The target is a cysteine-rich CPCC domain-containing protein from Actinomycetes.

Target sequence: MSDHYPCPCCGHRVLDAMPGSYEICPICFWEDDGIQFRRPASPVGANRVSLIEAQQNYQDFGACDRHGSQYVRPPAADESLDPAWRPIDPTRDSFEDWDSDERAPWPDDRSVLCWWLPTFWRRDHPAS

Starting minibinder: RSVMALKKEEFAKENPEDAELVAQVEELDRQGKFGSMTPEQKKAFERFSEFRQETKAELYALLQ

In silico complex, binder last:
């Protein structure tokens, strides 16, 4: 029974709150910025790269970006990968355009922003 | 005190005029009007983003 939530970048259960928490993941150095979480292609936010790029970077060299490589560490034994979490799949997961002036108000229930959960509000979102 | 509150507080000490503009952007975002920000608001928000990027390592070290 873990009360930790997965880091959006690496998926390991290290966050004390739902994603969008602004906590810094000790495994991949991603800061859980709500804007970049909600708009994963956004280059603007607490991180030098977008969430989509950070996920690829973690797979490629173990950190959200090259700067973060000096601060990361391997996951501890109790920091397992969340079995429900997965990286963003652009063929199934739809997000607000990062540079658009149209978007919904911030939700009270942040689970609707989590692409890996059944509550995700934009899963298989139809093309406009 | 949240991580974001600490970052806003520090940013405001060093950049008080920008902090007011960032607060305006955050209200626009809450209303779903993020794209309606002025060029001045956009620049202030980008400077806040850079500040967060530059201070992330210091905040991380503090939490160790």
């Amino acid at each position: 029974m873990s009360d930790h939530y997965p880091c959006p970048c690496c998926g390991h259960r290290v966050l004390d709150a739902m994603p969008g928490s602004y906590e810094i993941c000790p495994i991949c150095f991603w800061e859980d910025d709500g804007i970049q979480f909600r708009r994963p292609a956004s280059p603007v936010g607490a991180n030098r790269v977008s969430l989509i790029e950070a996920q690829q970077n973690y797979q490629d060299f173990g950190a959200c970006d090259r700067h973060g490589s000096q601060y990361v560490r391997p996951p501890a034994a109790d920091e397992s990968l969340d079995p429900a979490w997965r990286p963003i799949d652009p063929t199934r997961d739809s997000f607000e355009d990062w540079d658009s002036d149209e978007r919904a108000p911030w939700p009270d229930d942040r689970s609707v922003l989590c692409w890996w959960l059944p509550t995700f509000w934009r899963r298989d979102h139809p093309a406009s | 005190r949240s991580v974001m509150a600490l970052k806003k507080e520090e940013f405001a000490k060093e950049n008080p005029e920008d902090a007011e503009l960032v607060a305006q952007v955050e209200e626009l975002d809450r209303q779903g009007k993020f794209g309606s920000m002025t060029p001045e608001q956009k620049k202030a928000f980008e400077r806040f983003s850079e500040f967060r990027q530059e201070t992330k390592a210091e905040l991380y070290a503090l939490l160790q």

Every structure and binding outcome here comes from computation, and nothing has been measured.

## Step 1: Arg30Val

We begin with Arg30Val, in the binder's second helix, and predicted binding stays about the same. Arginine only grazes the target's Pro105 and Trp106, and so does valine, so there is probably little to gain or lose. The parent sequence, by which I mean our best design so far, stays as it is.

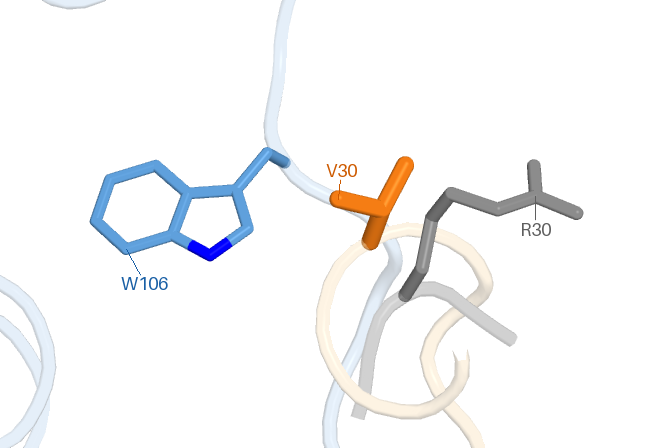
Arg30Val beside target Trp106, with the old side chain in gray, the new one in orange and the target in blue. In every panel, a dashed line is a polar contact in that particular model; some don't hold up in repeat predictions, and the text doesn't count them.

## Step 2: Ser49Thr/Tyr60Val

In the third helix, Ser49Thr/Tyr60Val also leaves predicted binding about level. Threonine rests against target Gly45, as serine does. Valine keeps tyrosine's contacts with target Ile24 and Phe29 but misses Pro26. Elsewhere, binder Gln53 lets go of target Asn47, while binder Arg30 gains a backbone hydrogen bond with target Trp106. Perhaps these changes cancel out. We keep neither substitution.

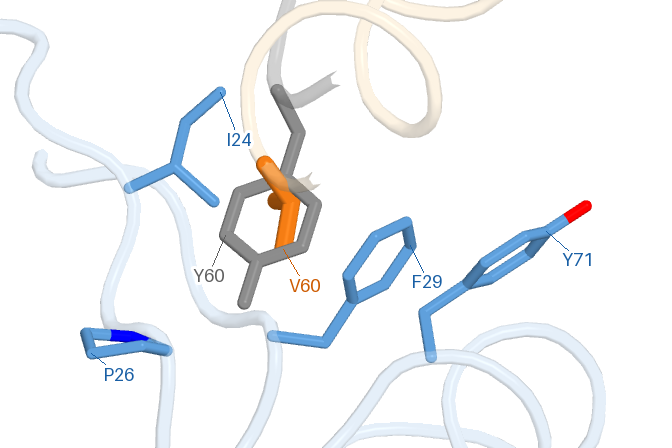
Tyr60Val with target Ile24, Pro26, Phe29 and Tyr71.

## Step 3: Phe34Tyr/Lys56Gln

With Phe34Tyr/Lys56Gln, the design is predicted to bind much as before. Either ring at binder loop position 34 lies against target Arg103. In the third helix, glutamine preserves lysine's packing with target Ile24 and Phe29, but trades hydrogen bonds to Asn47 and the Phe29 backbone for bonding to Glu31. The binder's N-terminus also picks up contacts, which may help compensate. The parent sequence stands.

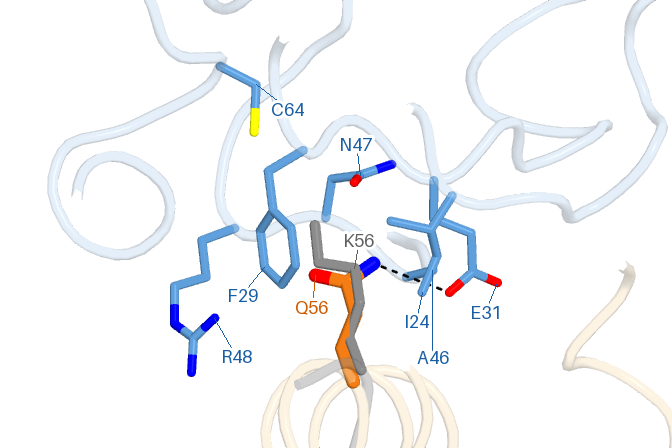
Lys56Gln among target residues including Ile24, Phe29, Glu31 and Asn47.

## Step 4: Ser49Asn

Now take Ser49Asn, which is predicted to boost binding. This third-helix position sits against target Gly45 both before and after, so the local contact doesn't explain the gain. Farther away, binder Asp29 meets target Ile35, and binder Arg30 and Tyr60 form hydrogen bonds to the target backbone at Trp106 and Pro26, although binder Gln53 loses its bond to the target's Asn47 backbone. Asparagine may subtly change how the binder settles. We carry it forward.

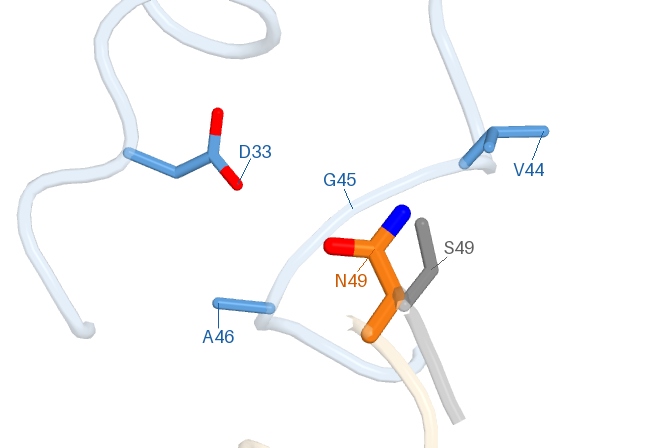
Ser49Asn near target Asp33, Val44, Gly45 and Ala46.

## Step 5: Phe34Leu/Lys42Arg

The Phe34Leu/Lys42Arg variant is predicted to bind better than this new parent sequence. In the binder's loop, phenylalanine touches target Ile35 and Arg103, whereas leucine keeps just Ile35, a natural partner for an aliphatic side chain. Position 42, in the third helix, has no lasting contact with the target either way. That makes leucine the likelier contributor, but we can't separate the two, and both join the parent sequence.

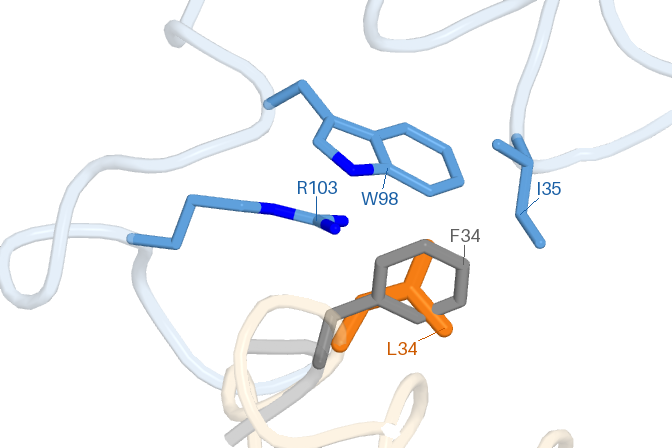
Phe34Leu with target Ile35, Trp98 and Arg103.

## Step 6: Arg30Pro/Ala57Ser

Arg30Pro/Ala57Ser is predicted to diminish binding sharply. Proline retains the backbone hydrogen bond with target Trp106 but no longer packs against it. Serine, in the third helix, still meets target Tyr71, while nearby binder Tyr60 loses its hydrogen bonds to the target backbone. Proline may strain the second helix, or a polar serine may suit the aromatic surface less well than alanine. We leave both behind.

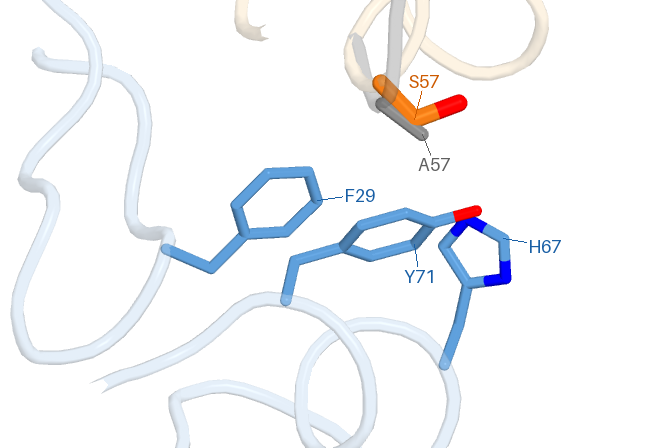
Ala57Ser beside target Phe29, His67 and Tyr71.

## Step 7: Leu34Arg

Back in the binder's loop, Leu34Arg gives a design that is predicted to bind worse. Leucine's hydrophobic contact with target Ile35 disappears, and a positive charge arrives close to target Arg103. Binder Asp29 also stops packing against target Trp106. Lost packing together with charge repulsion is a reasonable explanation, and leucine stays.

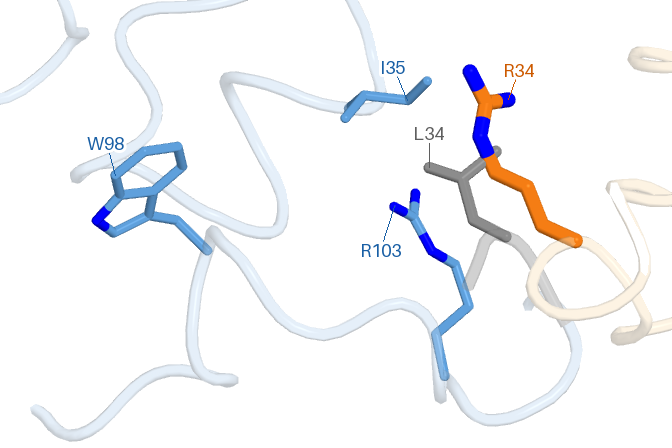
Leu34Arg with target Ile35, Trp98 and Arg103.

## Step 8: Leu34Phe/Tyr60Val

For Leu34Phe/Tyr60Val, the prediction is much worse binding. Phenylalanine reaches target Ile35, just as leucine does. In the parent sequence, though, Tyr60 lies against target Pro26, Phe29 and Tyr71 and hydrogen-bonds to the backbone at Pro26 and Tyr71. Valine offers only packing with target Ile24 and Phe29.

Remember that valine is tolerated in step 2, where the tyrosine it replaces lacks those hydrogen bonds. There may be more to lose now, although we are also undoing part of step 5. Neither substitution is kept.

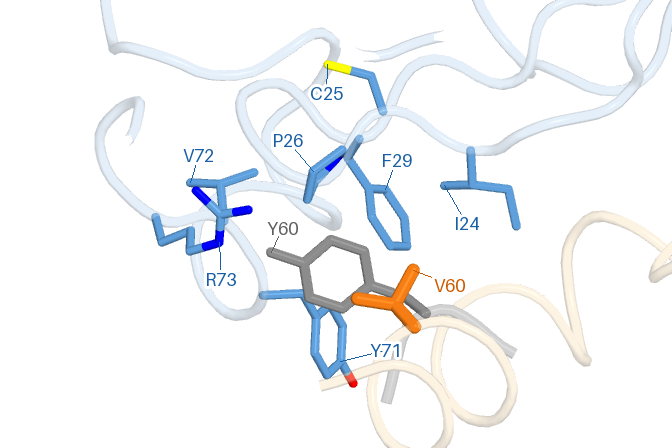
Tyr60Val among target residues including Ile24, Pro26, Phe29 and Tyr71.

## Step 9: Gln53Asp/Lys56Val

In the middle of the third helix, Gln53Asp/Lys56Val is predicted to diminish binding greatly. The variant can't be placed reliably on the target, so we can only reason from the old contacts. Binder Gln53 hydrogen-bonds to the target's Gly45 backbone and leans on Arg48. Binder Lys56 lies along target Ile24 and Phe29, bonding to Asn47 and the Phe29 backbone. The shorter replacements may lack the reach, and valine has no polar tip. We stay with the parent sequence.

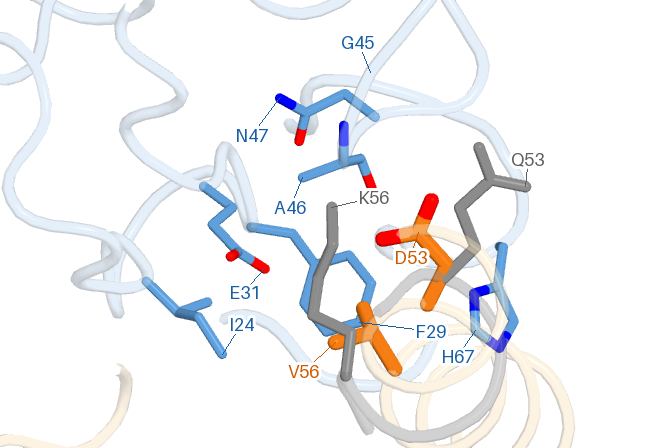
Gln53Asp/Lys56Val laid onto the earlier design's pose, near target Ile24, Phe29, Gly45 and Asn47.

## Step 10: Met4Tyr/Tyr60Val

The design carrying Met4Tyr/Tyr60Val is predicted to bind worse. In the first helix, tyrosine takes over methionine's contact with target Tyr22. At position 60, valine again touches target Ile24 and Phe29 but gives up the packing and hydrogen bonds at Pro26 and Tyr71. The resemblance to step 8 casts suspicion on valine without isolating it, and we drop the pair.

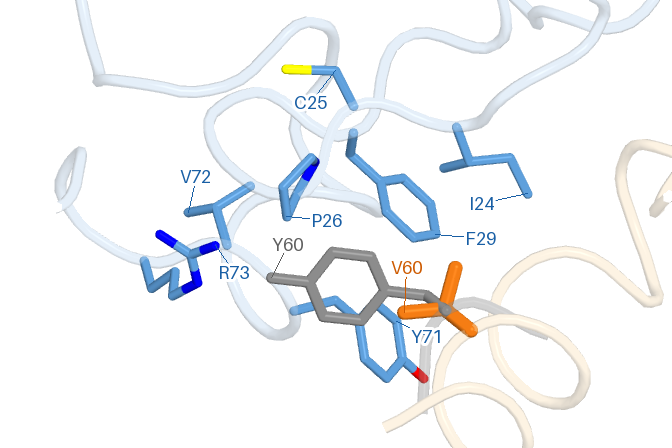
Tyr60Val with its target neighbors, including Ile24, Pro26, Phe29 and Tyr71.

## Step 11: Met4Phe/Leu34Tyr

Next comes Met4Phe/Leu34Tyr, which is predicted to diminish binding. Phenylalanine maintains methionine's contact with target Tyr22, and the loop tyrosine keeps target Ile35 while adding Arg103. Binder Gln53 even gains contacts with target Asn47 and Arg48. So the contacts don't account for the decline, a reminder that touching more of the target need not improve a prediction. The parent sequence is unchanged.

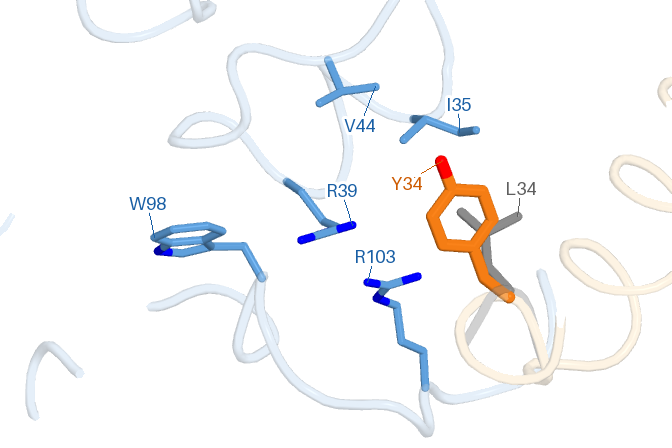
Leu34Tyr near target residues including Ile35, Trp98 and Arg103.

## Step 12: Phe45Gly/Ala57Gln

With Phe45Gly/Ala57Gln, both in the third helix, the design is predicted to bind far worse. Its position on the target is too uncertain for us to read new contacts. In the parent sequence, Phe45 covers target Ile35 and Ala57 sits against target Tyr71. Glycine removes a hydrophobic ring and tends to loosen helices, while glutamine might crowd the tyrosine. Either could be responsible, and we take neither.

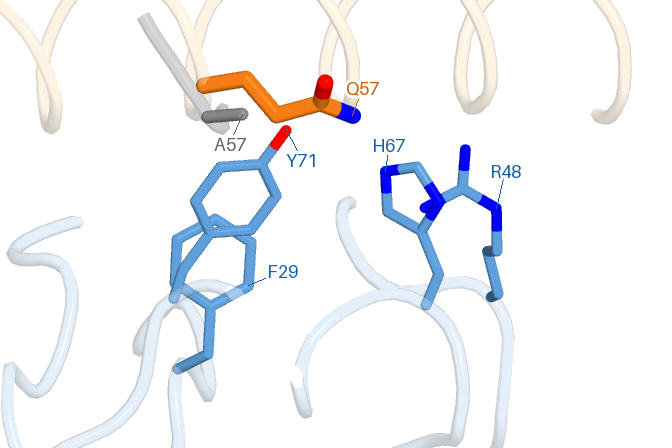
Ala57Gln with target Phe29, Arg48, His67 and Tyr71.

## Step 13: Gln53Ile/Tyr60Phe

Along the same helix, Gln53Ile/Tyr60Phe lowers predicted binding. Isoleucine keeps glutamine's contact with target Arg48 and adds Ala46, while phenylalanine keeps tyrosine's packing partners and adds target Ile24. But neither side chain can form hydrogen bonds, so the links to the target backbone at Gly45, Pro26 and Tyr71 vanish. The extra packing apparently doesn't repay that combined loss, and we set the pair aside.

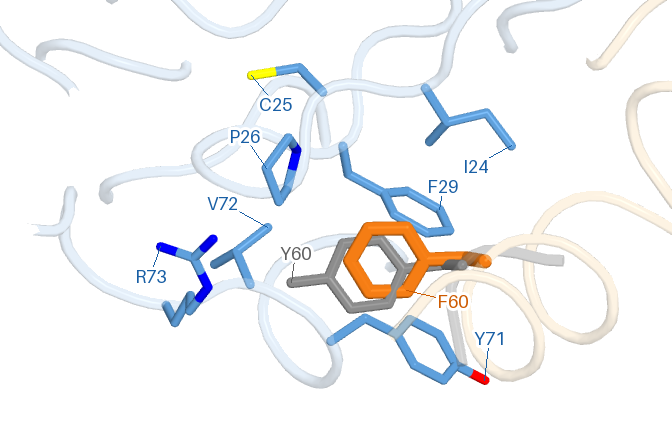
Tyr60Phe among target residues including Ile24, Pro26, Phe29 and Tyr71.

## Step 14: Lys7Gln/Ala61Leu

Lys7Gln/Ala61Leu is predicted to boost binding substantially. In the first helix, lysine's salt bridge with target Glu31 goes, and glutamine finds no regular partner. Near the end of the third helix, leucine reaches target Tyr71, where alanine has no consistent contact. Binder Val3 and Gln53 also gain contacts with target Ile24 and Asn47, respectively, although binder Tyr60 leaves target Pro26 and binder Lys56 loses its bond to the target's Phe29 backbone.

Covering Tyr71 with a larger hydrophobic side chain is an appealing explanation, but neither substitution is tested alone. Both enter the parent sequence.

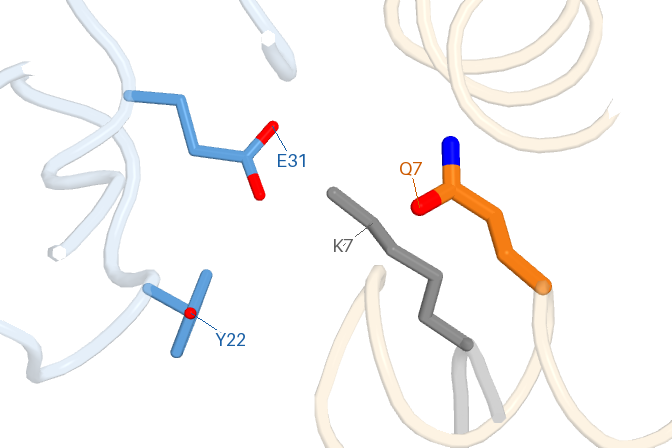
Lys7Gln beside target Tyr22 and Glu31.

## Step 15: Gln31Tyr/Tyr60Ile

The Gln31Tyr/Tyr60Ile variant is predicted to bind much worse than the updated parent sequence. Position 31, in the second helix, only brushes target Pro105 with either side chain. Isoleucine, like tyrosine, meets target Ile24 and Phe29, but look at its neighbors: binder Ala57 loses target Phe29, and binder Leu61 loses target Tyr71. Perhaps the beta-branched residue seats this end of the helix differently, though we can't rule out position 31. Neither goes forward.

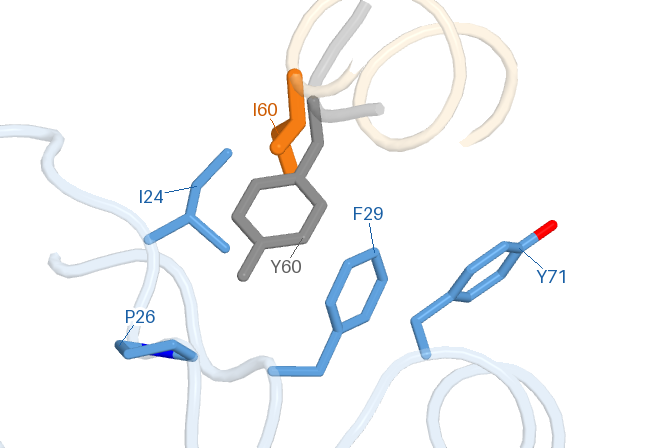
Tyr60Ile with target Ile24, Pro26, Phe29 and Tyr71.

## Step 16: Asp29Ile

On its own, Asp29Ile is predicted to diminish binding steeply. From the second helix, aspartate forms a salt bridge with target Arg103 and a hydrogen bond to Trp106, while touching Ile35. Isoleucine preserves only the Ile35 contact. Since nothing else is substituted, we have good grounds to infer that the carboxylate's polar interactions matter. Aspartate stays.

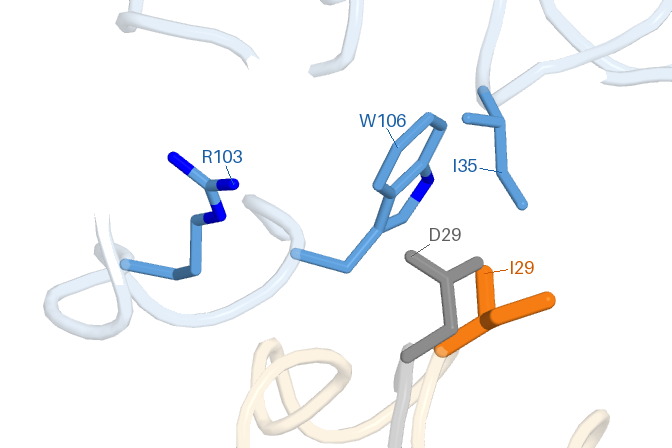
Asp29Ile with target Ile35, Arg103 and Trp106.

## Step 17: Arg30Leu

One residue along, Arg30Leu makes little difference to predicted binding. The hydrogen bond with target Trp106 runs from backbone to backbone and survives the substitution. Leucine adds some packing against that tryptophan, with no evident benefit, so we retain arginine.

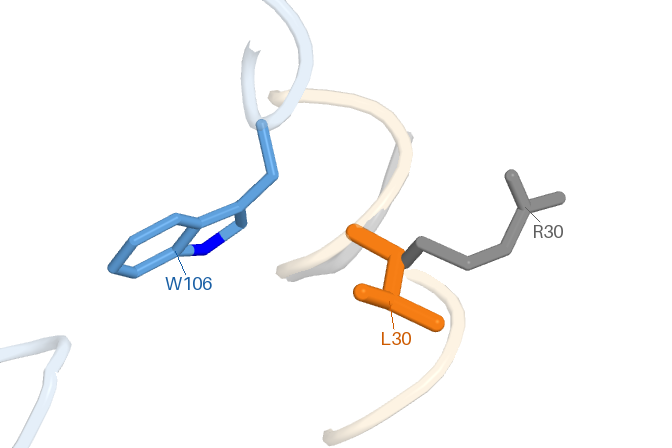
Arg30Leu beside target Trp106.

## What this target wants

Our best design is the one from step 14. It carries Lys7Gln/Phe34Leu/Lys42Arg/Ser49Asn/Ala61Leu and is predicted to bind far better than the start, with a confidently modelled interface.

Final sequence: RSVMALQKEEFAKENPEDAELVAQVEELDRQGKLGSMTPEQRKAFERFNEFRQETKAELYLLLQ

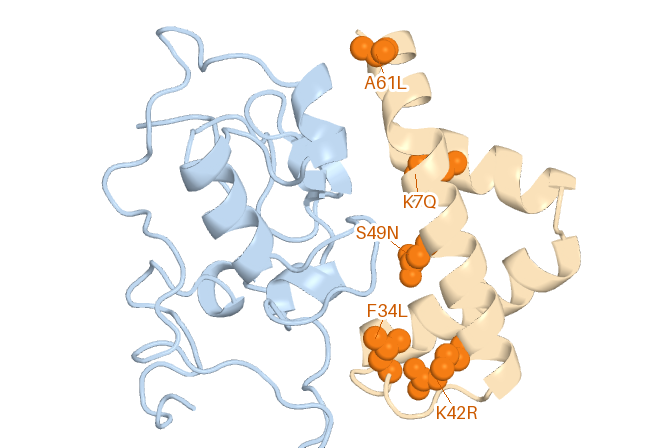
The whole final complex, with the target in pale blue, the binder in pale orange and the side chains that differ from the start as orange spheres.

So what do the predictions favor? First, a third helix with a hydrophobic end: small Ala57, aromatic Tyr60 and aliphatic Leu61 together cover target Ile24, Phe29 and Tyr71. The middle of that helix is polar. Asparagine is favored over serine at 49, Arg52 pairs with target Glu31 and Asp33, and the long Gln53 and Lys56 hydrogen-bond to the target loop from Gly45 to Asn47. Apart from Asn49, these preferences rest on paired substitutions or on contacts alone.

Second, they favor an acidic binder Asp29 facing target Arg103 and Trp106, with hydrophobic binder Leu34 and Phe45 around target Ile35. Binder position 30 bonds through its backbone and accepts arginine, valine or leucine, and the salt bridge from position 7 appears dispensable, at least alongside Leu61.

The clearest things to avoid are a hydrophobic replacement for Asp29 and a positive charge at 34. With less certainty, the predictions also discourage proline at 30, glycine at 45, aromatic rings at 4 and 34, shorter side chains at 53 and 56 together, polar residues at 57 and, in the improved designs, valine or isoleucine at 60.